# Fitting a minibinder to a beta helix surface

A surface that mixes charges with exposed aromatic rings poses a chemical problem: a binder must cover the rings while compensating the charged groups for the water they lose. The target here, a right-handed beta helix domain-containing protein from Actinomycetes, presents such a surface to a 64-residue minibinder.

Target sequence: MIDAKTIAGSLTVAAPNVTVSRSSIVGTVGVASGGSLTIKDTMIDAGNKEGTGLGETDFVAERVHIVGGNRSINCAEDCTVKDSYVHGQFKDLSGYYHESGIRMGMNSQILHNTIACDAPDVPPEAGCSAPLTGYGDFGPVQNNLIQNNLFKATPAWFCAYGGSSAGKPYSGQARNIRFIDNVFERGTTGKCGRGGPITDFDRNAPGNEWTGNTYDDGAVARP

Starting binder: MKDPEKMTIEELEELFERLKEEFPRKIDDVAEVQRFMDQQGKSPKGLRLAVRRLEALLKILKKE

Modelled complex:
């Protein structure tokens, strides 16, 4: 158990049932194979460089605040993120790293969070991909519940990717991706991102659902 | 290419550095998979996930 600590450095969780609470971590938190983590009431600052604040499997995060890095949370498999705030991803002066808030993969619950990606564009291609991503590039995007979240308006084209991005190896295997009762900030574009609240969401994939999602003025947000 | 499951840590590091140099427009994908591979432990689940991600990355990069 790690409780009420200030840690300068990254944590690798290699044992089951590790807990972290009321802590401040300047570094990244990774759950290695065979580990599992409950982290709560904790701040993670992944720094002014590429990196994933919290990842990649077998964790529950509650009331976590993450800044820095290019990806705040990677939920590749078997994770829960609730009551948390991700934002403040690093500005990549090299011009190539894409940033995001939460990347969903398989078996995630993303519940009642404030999800942002607010890193600025840097040519030729650095900048936010979205507050929430899931493409089908490194594995199927399946069995994800995205419920009661606030998606902050973003400089990105979209506030979410829905698991079925064209040309990805696993894009045809999207299923059970459920966006329920989320609120999307309109922001300066009126649409959360430049082009909308979500892209690459296949409403015909088995079990995919888009229900009760609205803009912050109460209007219906459509996929 | 050598089976990723049989590569040493040094061989993997060299592979990822070469991929970052060859594919600068995919550097975030290369770095993300490298981080996931670096988290490999002793469980069959972790190894399976890591190999799957590396294979997908190489397929994506082949299209470049």
């Amino acid at each position: 158990m790690i409780d009420a600590k200030t840690i300068a450095g990254s944590l690798t969780v290699a044992a089951p049932n590790v807990t972290v609470s009321r802590s401040s971590i300047v570094g990244t938190v990774g759950v290695a194979s065979g580990g599992s983590l409950t982290i709560k009431d904790t701040m993670i600052d992944a720094g002014n460089k590429e990196g994933t604040g919290l990842g990649e499997t077998d964790f529950v995060a509650e009331r976590v605040h993450i800044v820095g890095g290019n990806r705040s949370i990677n939920c590749a498999e078997d994770c829960t993120v609730k009551d948390s705030y991700v934002h403040g991803q690093f500005k990549d002066l090299s011009g190539y790293y894409h940033e995001s808030g939460i990347r969903m993969g398989m078996n995630s619950q993303i519940l009642h969070n404030t999800i942002a990606c607010d890193a600025p564009d840097v040519p030729p291609e650095a900048g936010c991909s979205a507050p929430l991503t899931g493409y089908g590039d490194f594995g199927p995007v399946q069995n994800n519940l995205i419920q009661n979240n606030l998606f902050k308006a973003t400089p990105a084209w979209f506030c979410a990717y829905g698991g079925s991005s064209a040309g990805k190896p696993y894009s045809g295997q999207a299923r059970n991706i459920r966006f329920i009762d989320n609120v999307f900030e309109r922001g300066t574009t009126g649409k959360c991102g430049r082009g909308g609240p979500i892209t690459d969401f296949d409403r015909n994939a088995p079990g995919n659902e888009w229900t009760g999602n609205t803009y912050d003025d109460g209007a219906v947000a459509r996929p | 290419m050598k089976d990723p499951e049989k590569m040493t840590i040094e061989e993997l590091e060299e592979l990822f550095e070469r991929l970052k140099e060859e594919f600068p427009r995919k550097i975030d994908d290369v770095a993300e998979v490298q981080r996931f591979m670096d988290q490999q432990g002793k469980s069959p689940k972790g190894l399976r996930l890591a190999v799957r991600r590396l294979e997908a990355l190489l397929k994506i990069l082949k299209k470049e």

All structures and binding effects below, however plausible, are computed rather than measured.

Initially, binder Glu32 forms salt bridges with target Arg71 and Arg103, while binder Val33, Ala56, Leu57 and Ile60 gather around target Phe138. Each variant is made from, and compared with, the best design so far, called the incumbent.

## Arginine 25 to glutamate, arginine 35 to lysine, arginine 53 to glutamine

Predicted affinity for this variant is compromised. It has no reliable bound structure, so only the old contacts offer clues. Binder Arg25 pairs with target Glu125, and glutamate plausibly turns that attraction into repulsion.

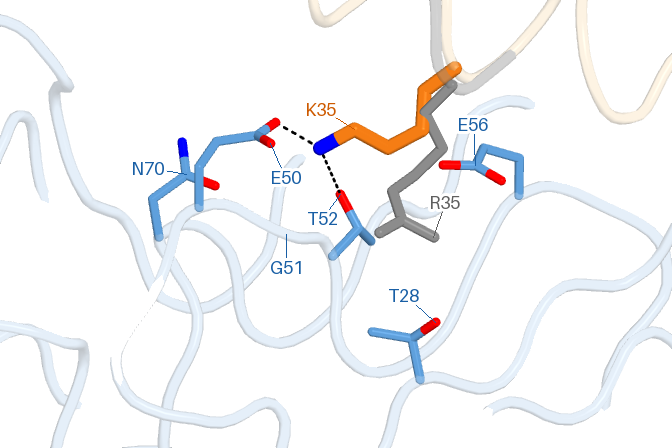
Arginine 35 to lysine, with the old side chain gray, the new one orange, and target residues including Glu50, Thr52 and Glu56 blue. Here and below, any dashes link polar atoms that lie close in one sampled model; a bond that most other predictions lack is treated as absent in the text.

## Arginine 35 to tyrosine, glutamine 39 to asparagine, glycine 46 to leucine, alanine 56 to serine

Incorporating these mutations is expected to reduce affinity greatly. The new contacts are uncertain, but a rigid ring may fit poorly where the binder's flexible Arg35 lies along target Gly51, Thr52 and Glu56.

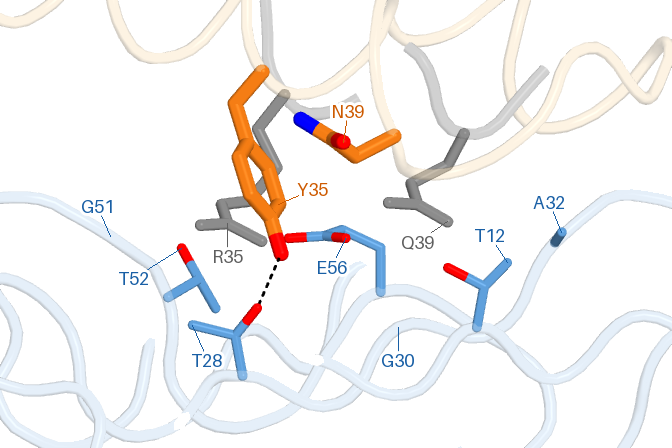
Arginine 35 to tyrosine and glutamine 39 to asparagine, with target Gly30, Thr52 and Glu56.

## Proline 24 to serine, aspartate 29 to methionine, leucine 49 to threonine, arginine 53 to tyrosine

In the calculation, this set appears to compromise binding severely, leaving the binder's placement unresolved. Removing binder Asp29 should relieve repulsion from target Asp137. Any benefit is outweighed, perhaps by losing the hydrogen bond from binder Arg53 to the backbone of target Phe138.

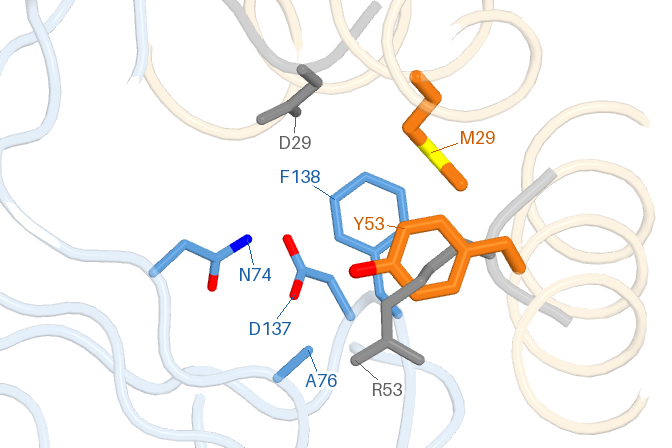
Arginine 53 to tyrosine and aspartate 29 to methionine, with target Asp137 and Phe138.

## Lysine 45 to arginine, glycine 46 to histidine, arginine 52 to tyrosine

This variant is predicted to bind far less tightly than the incumbent. Binder Lys45 pairs with an acidic patch, target Asp58, Glu77 and Asp78. Arginine keeps the charge, so added bulk may be responsible, but no dependable structure confirms this.

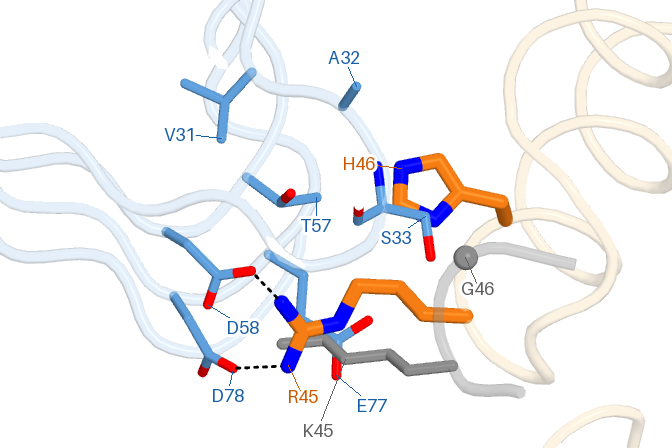
Lysine 45 to arginine and glycine 46 to histidine, with target Ser33, Asp58, Glu77 and Asp78.

## Alanine 31 to serine, glutamate 32 to aspartate, glutamine 39 to phenylalanine, lysine 62 to glutamate

The thing to know about this combination is that it weakens the modelled interaction. Binder Gln39 shares a backbone hydrogen bond with target Ser33, and a bulky ring might disturb that close approach. With the new geometry in doubt, the cause remains open.

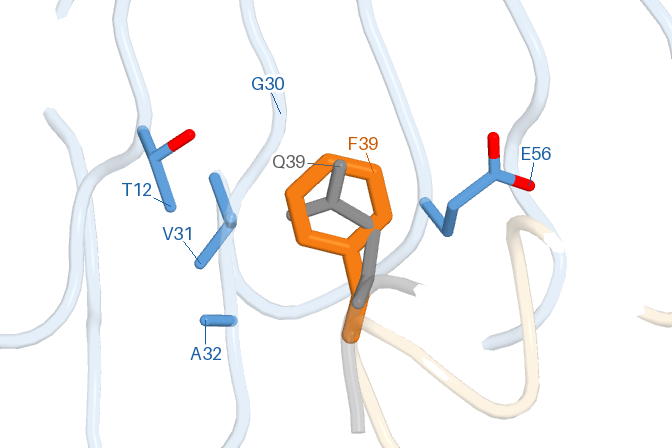
Glutamine 39 to phenylalanine, with target Thr12, Gly30, Val31 and Ala32.

## Glutamate 32 to aspartate, arginine 35 to tyrosine, glycine 46 to leucine, lysine 59 to leucine

Computed affinity is heavily compromised, and no convincing complex emerges. Binder Tyr35 and Leu46 again accompany a large loss, which casts suspicion on the pair without separating their effects.

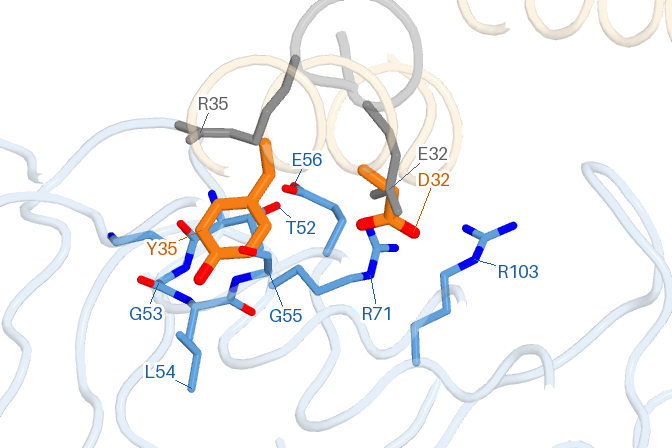
Arginine 35 to tyrosine and glutamate 32 to aspartate, overlaid on the incumbent's pose, with target Glu56, Arg71 and Arg103.

## Arginine 35 to histidine, lysine 45 to glutamine, arginine 53 to leucine

Making these substitutions is predicted to reduce affinity sharply. Although the new contacts are unknown, each mutation removes positive charge, which probably suits a surface bearing target Glu56, Asp58 and Glu77 poorly.

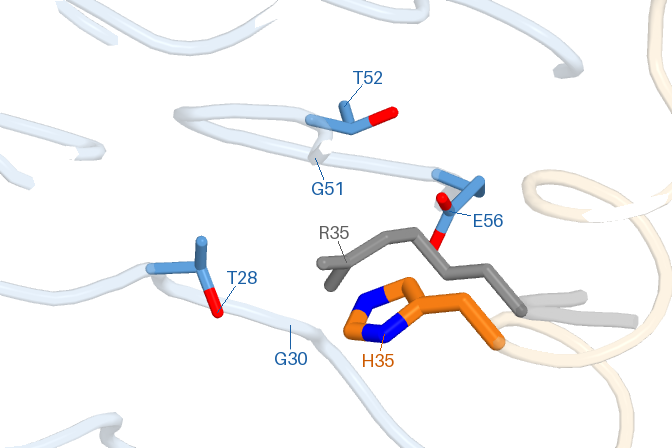
Arginine 35 to histidine, with target Gly51, Thr52 and Glu56.

## Proline 24 to tyrosine, glutamate 32 to tyrosine, arginine 35 to lysine, alanine 56 to arginine

As modelled, these changes appear to compromise binding greatly, and the binder finds no clear seat. Tyrosine cannot keep the salt bridges of binder Glu32, and arginine may crowd target Phe138 where the binder's small Ala56 fits.

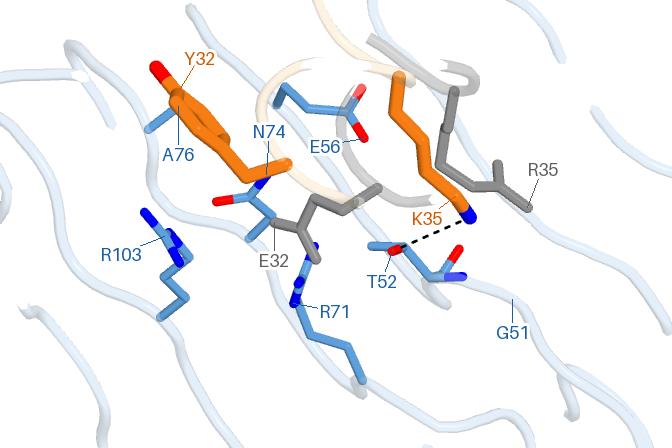
Arginine 35 to lysine and glutamate 32 to tyrosine, with target Glu56, Arg71 and Arg103.

## Arginine 25 to serine, valine 33 to serine, alanine 56 to arginine

The complex with this variant is expected to be less tight than the incumbent's. Its geometry is uncertain, but the mutations remove the partner of target Glu125 and plausibly spoil the nonpolar cover over target Phe138.

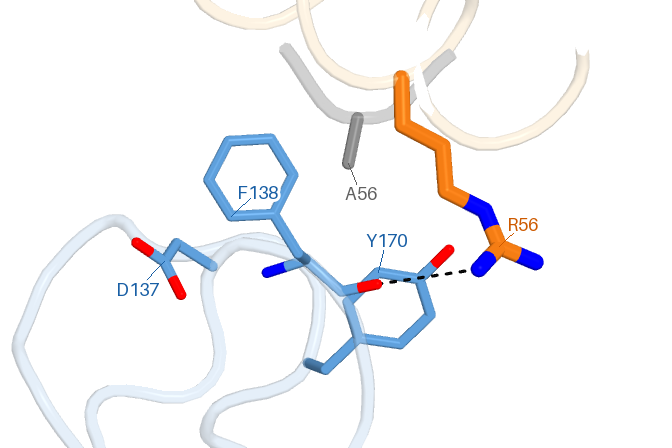
Alanine 56 to arginine, with target Asp137, Phe138 and Tyr170.

## Arginine 25 to tyrosine, glycine 41 to lysine, alanine 56 to lysine

The main point is that these mutations greatly weaken the predicted interaction. No trustworthy arrangement results. A long cation again replaces the alanine beside target Phe138, and replacing binder Gly41 may disturb its backbone hydrogen bond to target Ser33.

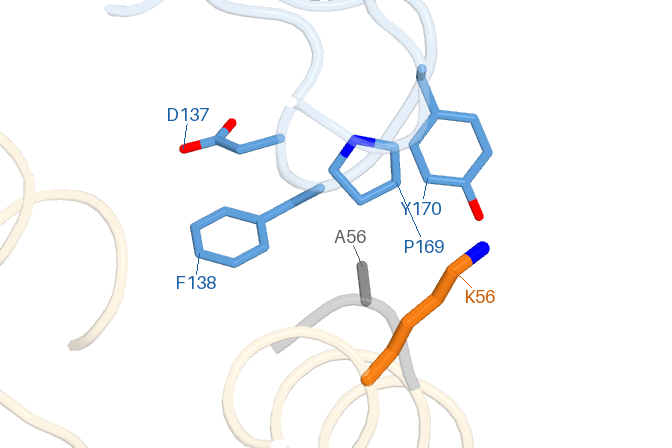
Alanine 56 to lysine, overlaid on the incumbent's pose, with target Phe138, Pro169 and Tyr170.

## Proline 24 to lysine, phenylalanine 36 to leucine

Predicted affinity for this pair is severely compromised. Binder Pro24 rests on target Tyr96, and binder Phe36 on target Glu56 and Ala76. A looser loop or reduced packing could explain the loss, though the variant cannot be placed reliably.

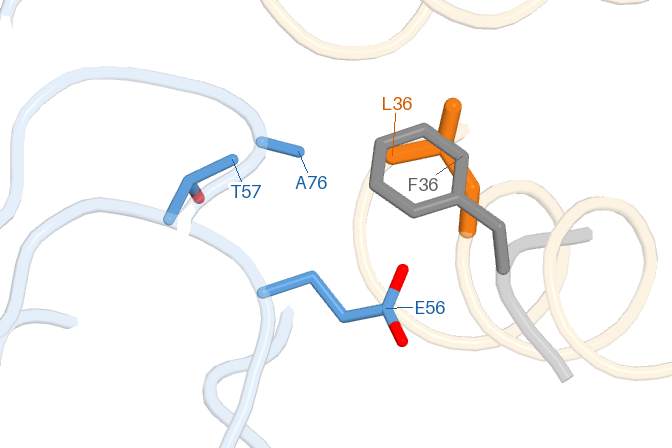
Phenylalanine 36 to leucine, with target Glu56, Thr57 and Ala76.

## Glutamate 32 to tyrosine, arginine 52 to phenylalanine, lysine 59 to isoleucine

Incorporating these mutations is not expected to alter affinity appreciably. Binder Tyr32 gives up the salt bridges but lies against target Arg71, Arg103 and Phe138, keeping a hydrogen bond to target Asn74. Binder Phe52 adds contact with target Gly139 and Pro140, and binder Asp28 now pairs with target Arg71. Gains seem to offset losses, and the starting design remains the incumbent.

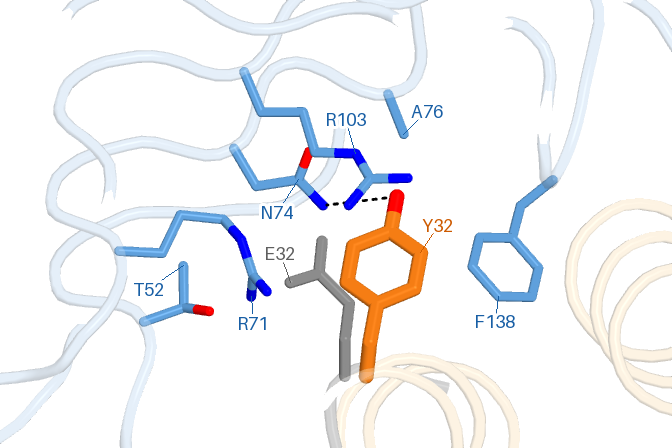
Glutamate 32 to tyrosine, with target Arg71, Asn74, Arg103 and Phe138.

## Alanine 31 to asparagine, lysine 45 to tyrosine, arginine 53 to isoleucine

By prediction, this set appears to compromise binding badly. No firm structure is available, but removing binder Lys45 and Arg53 again accompanies a large loss, suggesting that the target's acidic patch needs positive partners.

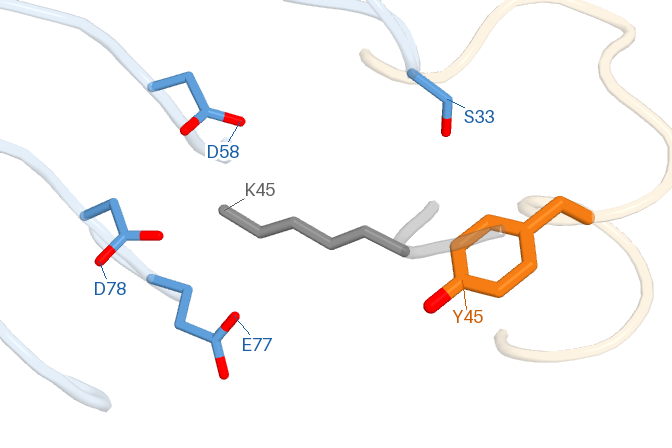
Lysine 45 to tyrosine, overlaid on the incumbent's pose, with target Asp58, Glu77 and Asp78.

## Arginine 25 to threonine, glycine 46 to lysine

This variant is computed to bind less tightly than the incumbent. Threonine cannot form the salt bridge to target Glu125, and lysine adds bulk where binder Gly46 only grazes target Ser33. Either could matter, since the new contacts are unresolved.

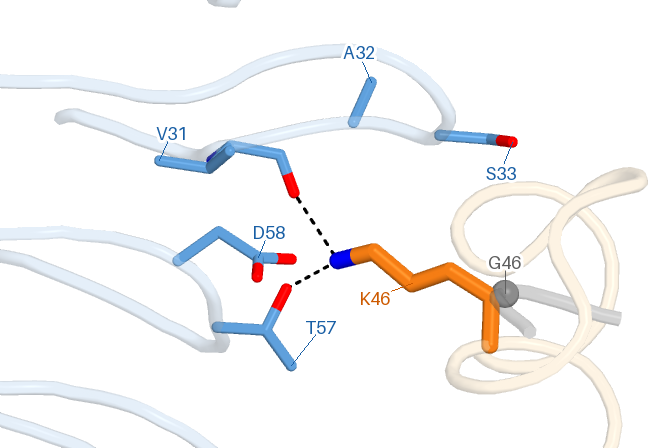
Glycine 46 to lysine, with target Ser33, Thr57 and Asp58.

## Alanine 31 to serine, glutamine 40 to lysine, lysine 59 to glutamate

What matters about this combination is that it strengthens the predicted interaction. Where binder Ala31 touches target Glu50, serine instead hydrogen-bonds to target Tyr97. Binder Arg35 shifts from target Glu56 to pair with Glu50, although this brings it near the like-charged target Arg71.

Neither binder Lys40 nor Glu59 makes steady contact here, so the new hydroxyl is a tempting explanation. Yet the same serine appears in an earlier losing variant and is never tested alone. All three mutations pass into the new incumbent.

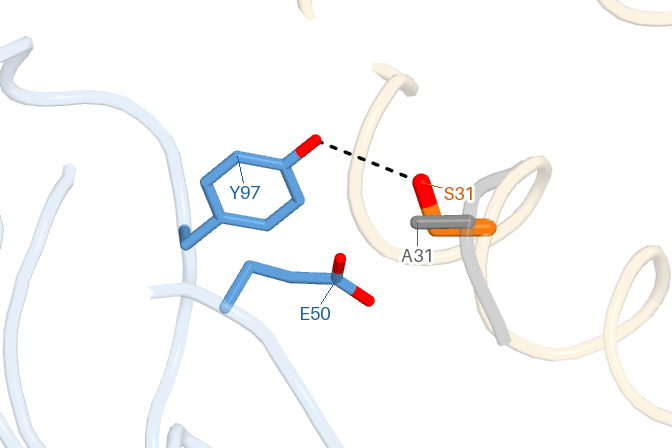
Alanine 31 to serine, with target Glu50 and Tyr97.

## Isoleucine 27 to valine, glutamate 32 to aspartate, leucine 49 to arginine, arginine 52 to lysine

Adding these mutations is predicted to boost affinity. Binder Leu49 only skims target Glu77, whereas arginine forms a salt bridge with it, a plausible source of the gain. Binder Val27 retains contact with target Tyr96 and Tyr97, and binder Lys52 stays marginal beside target Tyr170. The shorter binder Asp32 keeps its salt bridges but loses packing and the hydrogen bond to target Asn74. This variant becomes the incumbent.

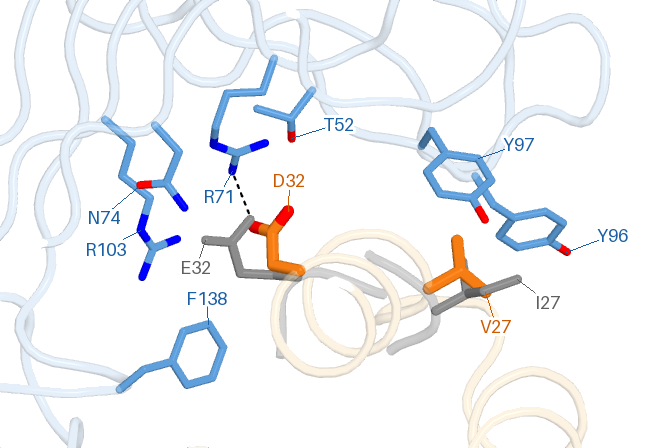
Glutamate 32 to aspartate and isoleucine 27 to valine, with target Arg71, Tyr96, Tyr97 and Arg103.

## Valine 27 to isoleucine, aspartate 32 to glutamate

In the calculation, these reversions appear to boost binding, and both are kept. Binder Ile27 touches the same target tyrosines as valine does. Binder Glu32 retains the salt bridges and, being longer by a methylene, also lies against target Arg71, Arg103 and Phe138, which may explain the improvement. The preceding gain therefore seems to come from binder Arg49 and Lys52 as a pair: a winning combination can hide unfavorable mutations.

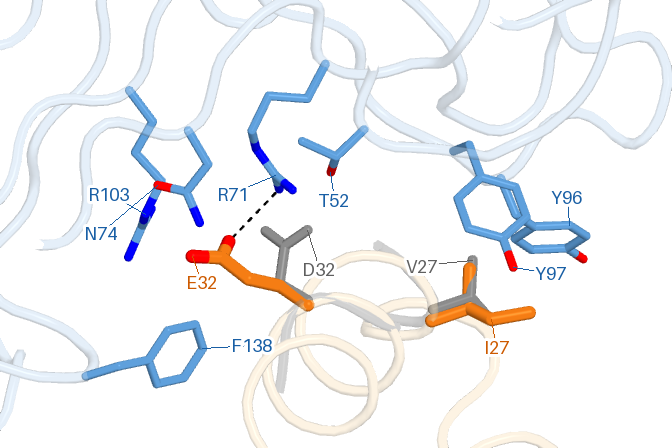
Aspartate 32 to glutamate and valine 27 to isoleucine, with target Arg71, Tyr97, Arg103 and Phe138.

## The resulting design

The last variant is the best overall, with predicted binding far better than at the start. It carries alanine 31 to serine, glutamine 40 to lysine, leucine 49 to arginine, arginine 52 to lysine and lysine 59 to glutamate.

Final binder: MKDPEKMTIEELEELFERLKEEFPRKIDDVSEVQRFMDQKGKSPKGLRRAVKRLEALLEILKKE

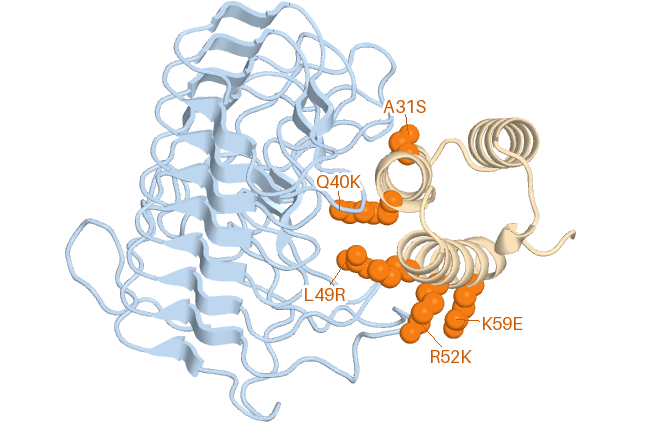
The whole final complex, with the target pale blue, the binder pale orange and side chains that differ from the start as orange spheres.

## What this target wants from a binder

The predictions favor nonpolar cover for the target's rings. Binder Val33, Ala56, Leu57 and Ile60 surround target Phe138, while binder Pro24 and Ile27 rest on target Tyr96. Nearby, the binder's short polar Ser31 and Asp28 hydrogen-bond to target Tyr97 and His98, respectively.

They also favor matched charges. Binder Glu32 has both the charge and the reach for target Arg71 and Arg103, although tyrosine is tolerated in one combination. The target's acids take long cations: in the final model, binder Arg25 meets target Glu125, binder Arg35 meets target Glu56, binder Lys40 now reaches target Asp58, and binder Arg49 and Arg53 share target Glu77.

On the binder, the predictions argue against replacing Pro24, Arg25, Arg35, Phe36, Lys45 or Arg53, and against enlarging Gly46 or Ala56. These cautions are inferences from grouped mutations, and the case for Lys45 is less certain because it no longer figures in the final interface.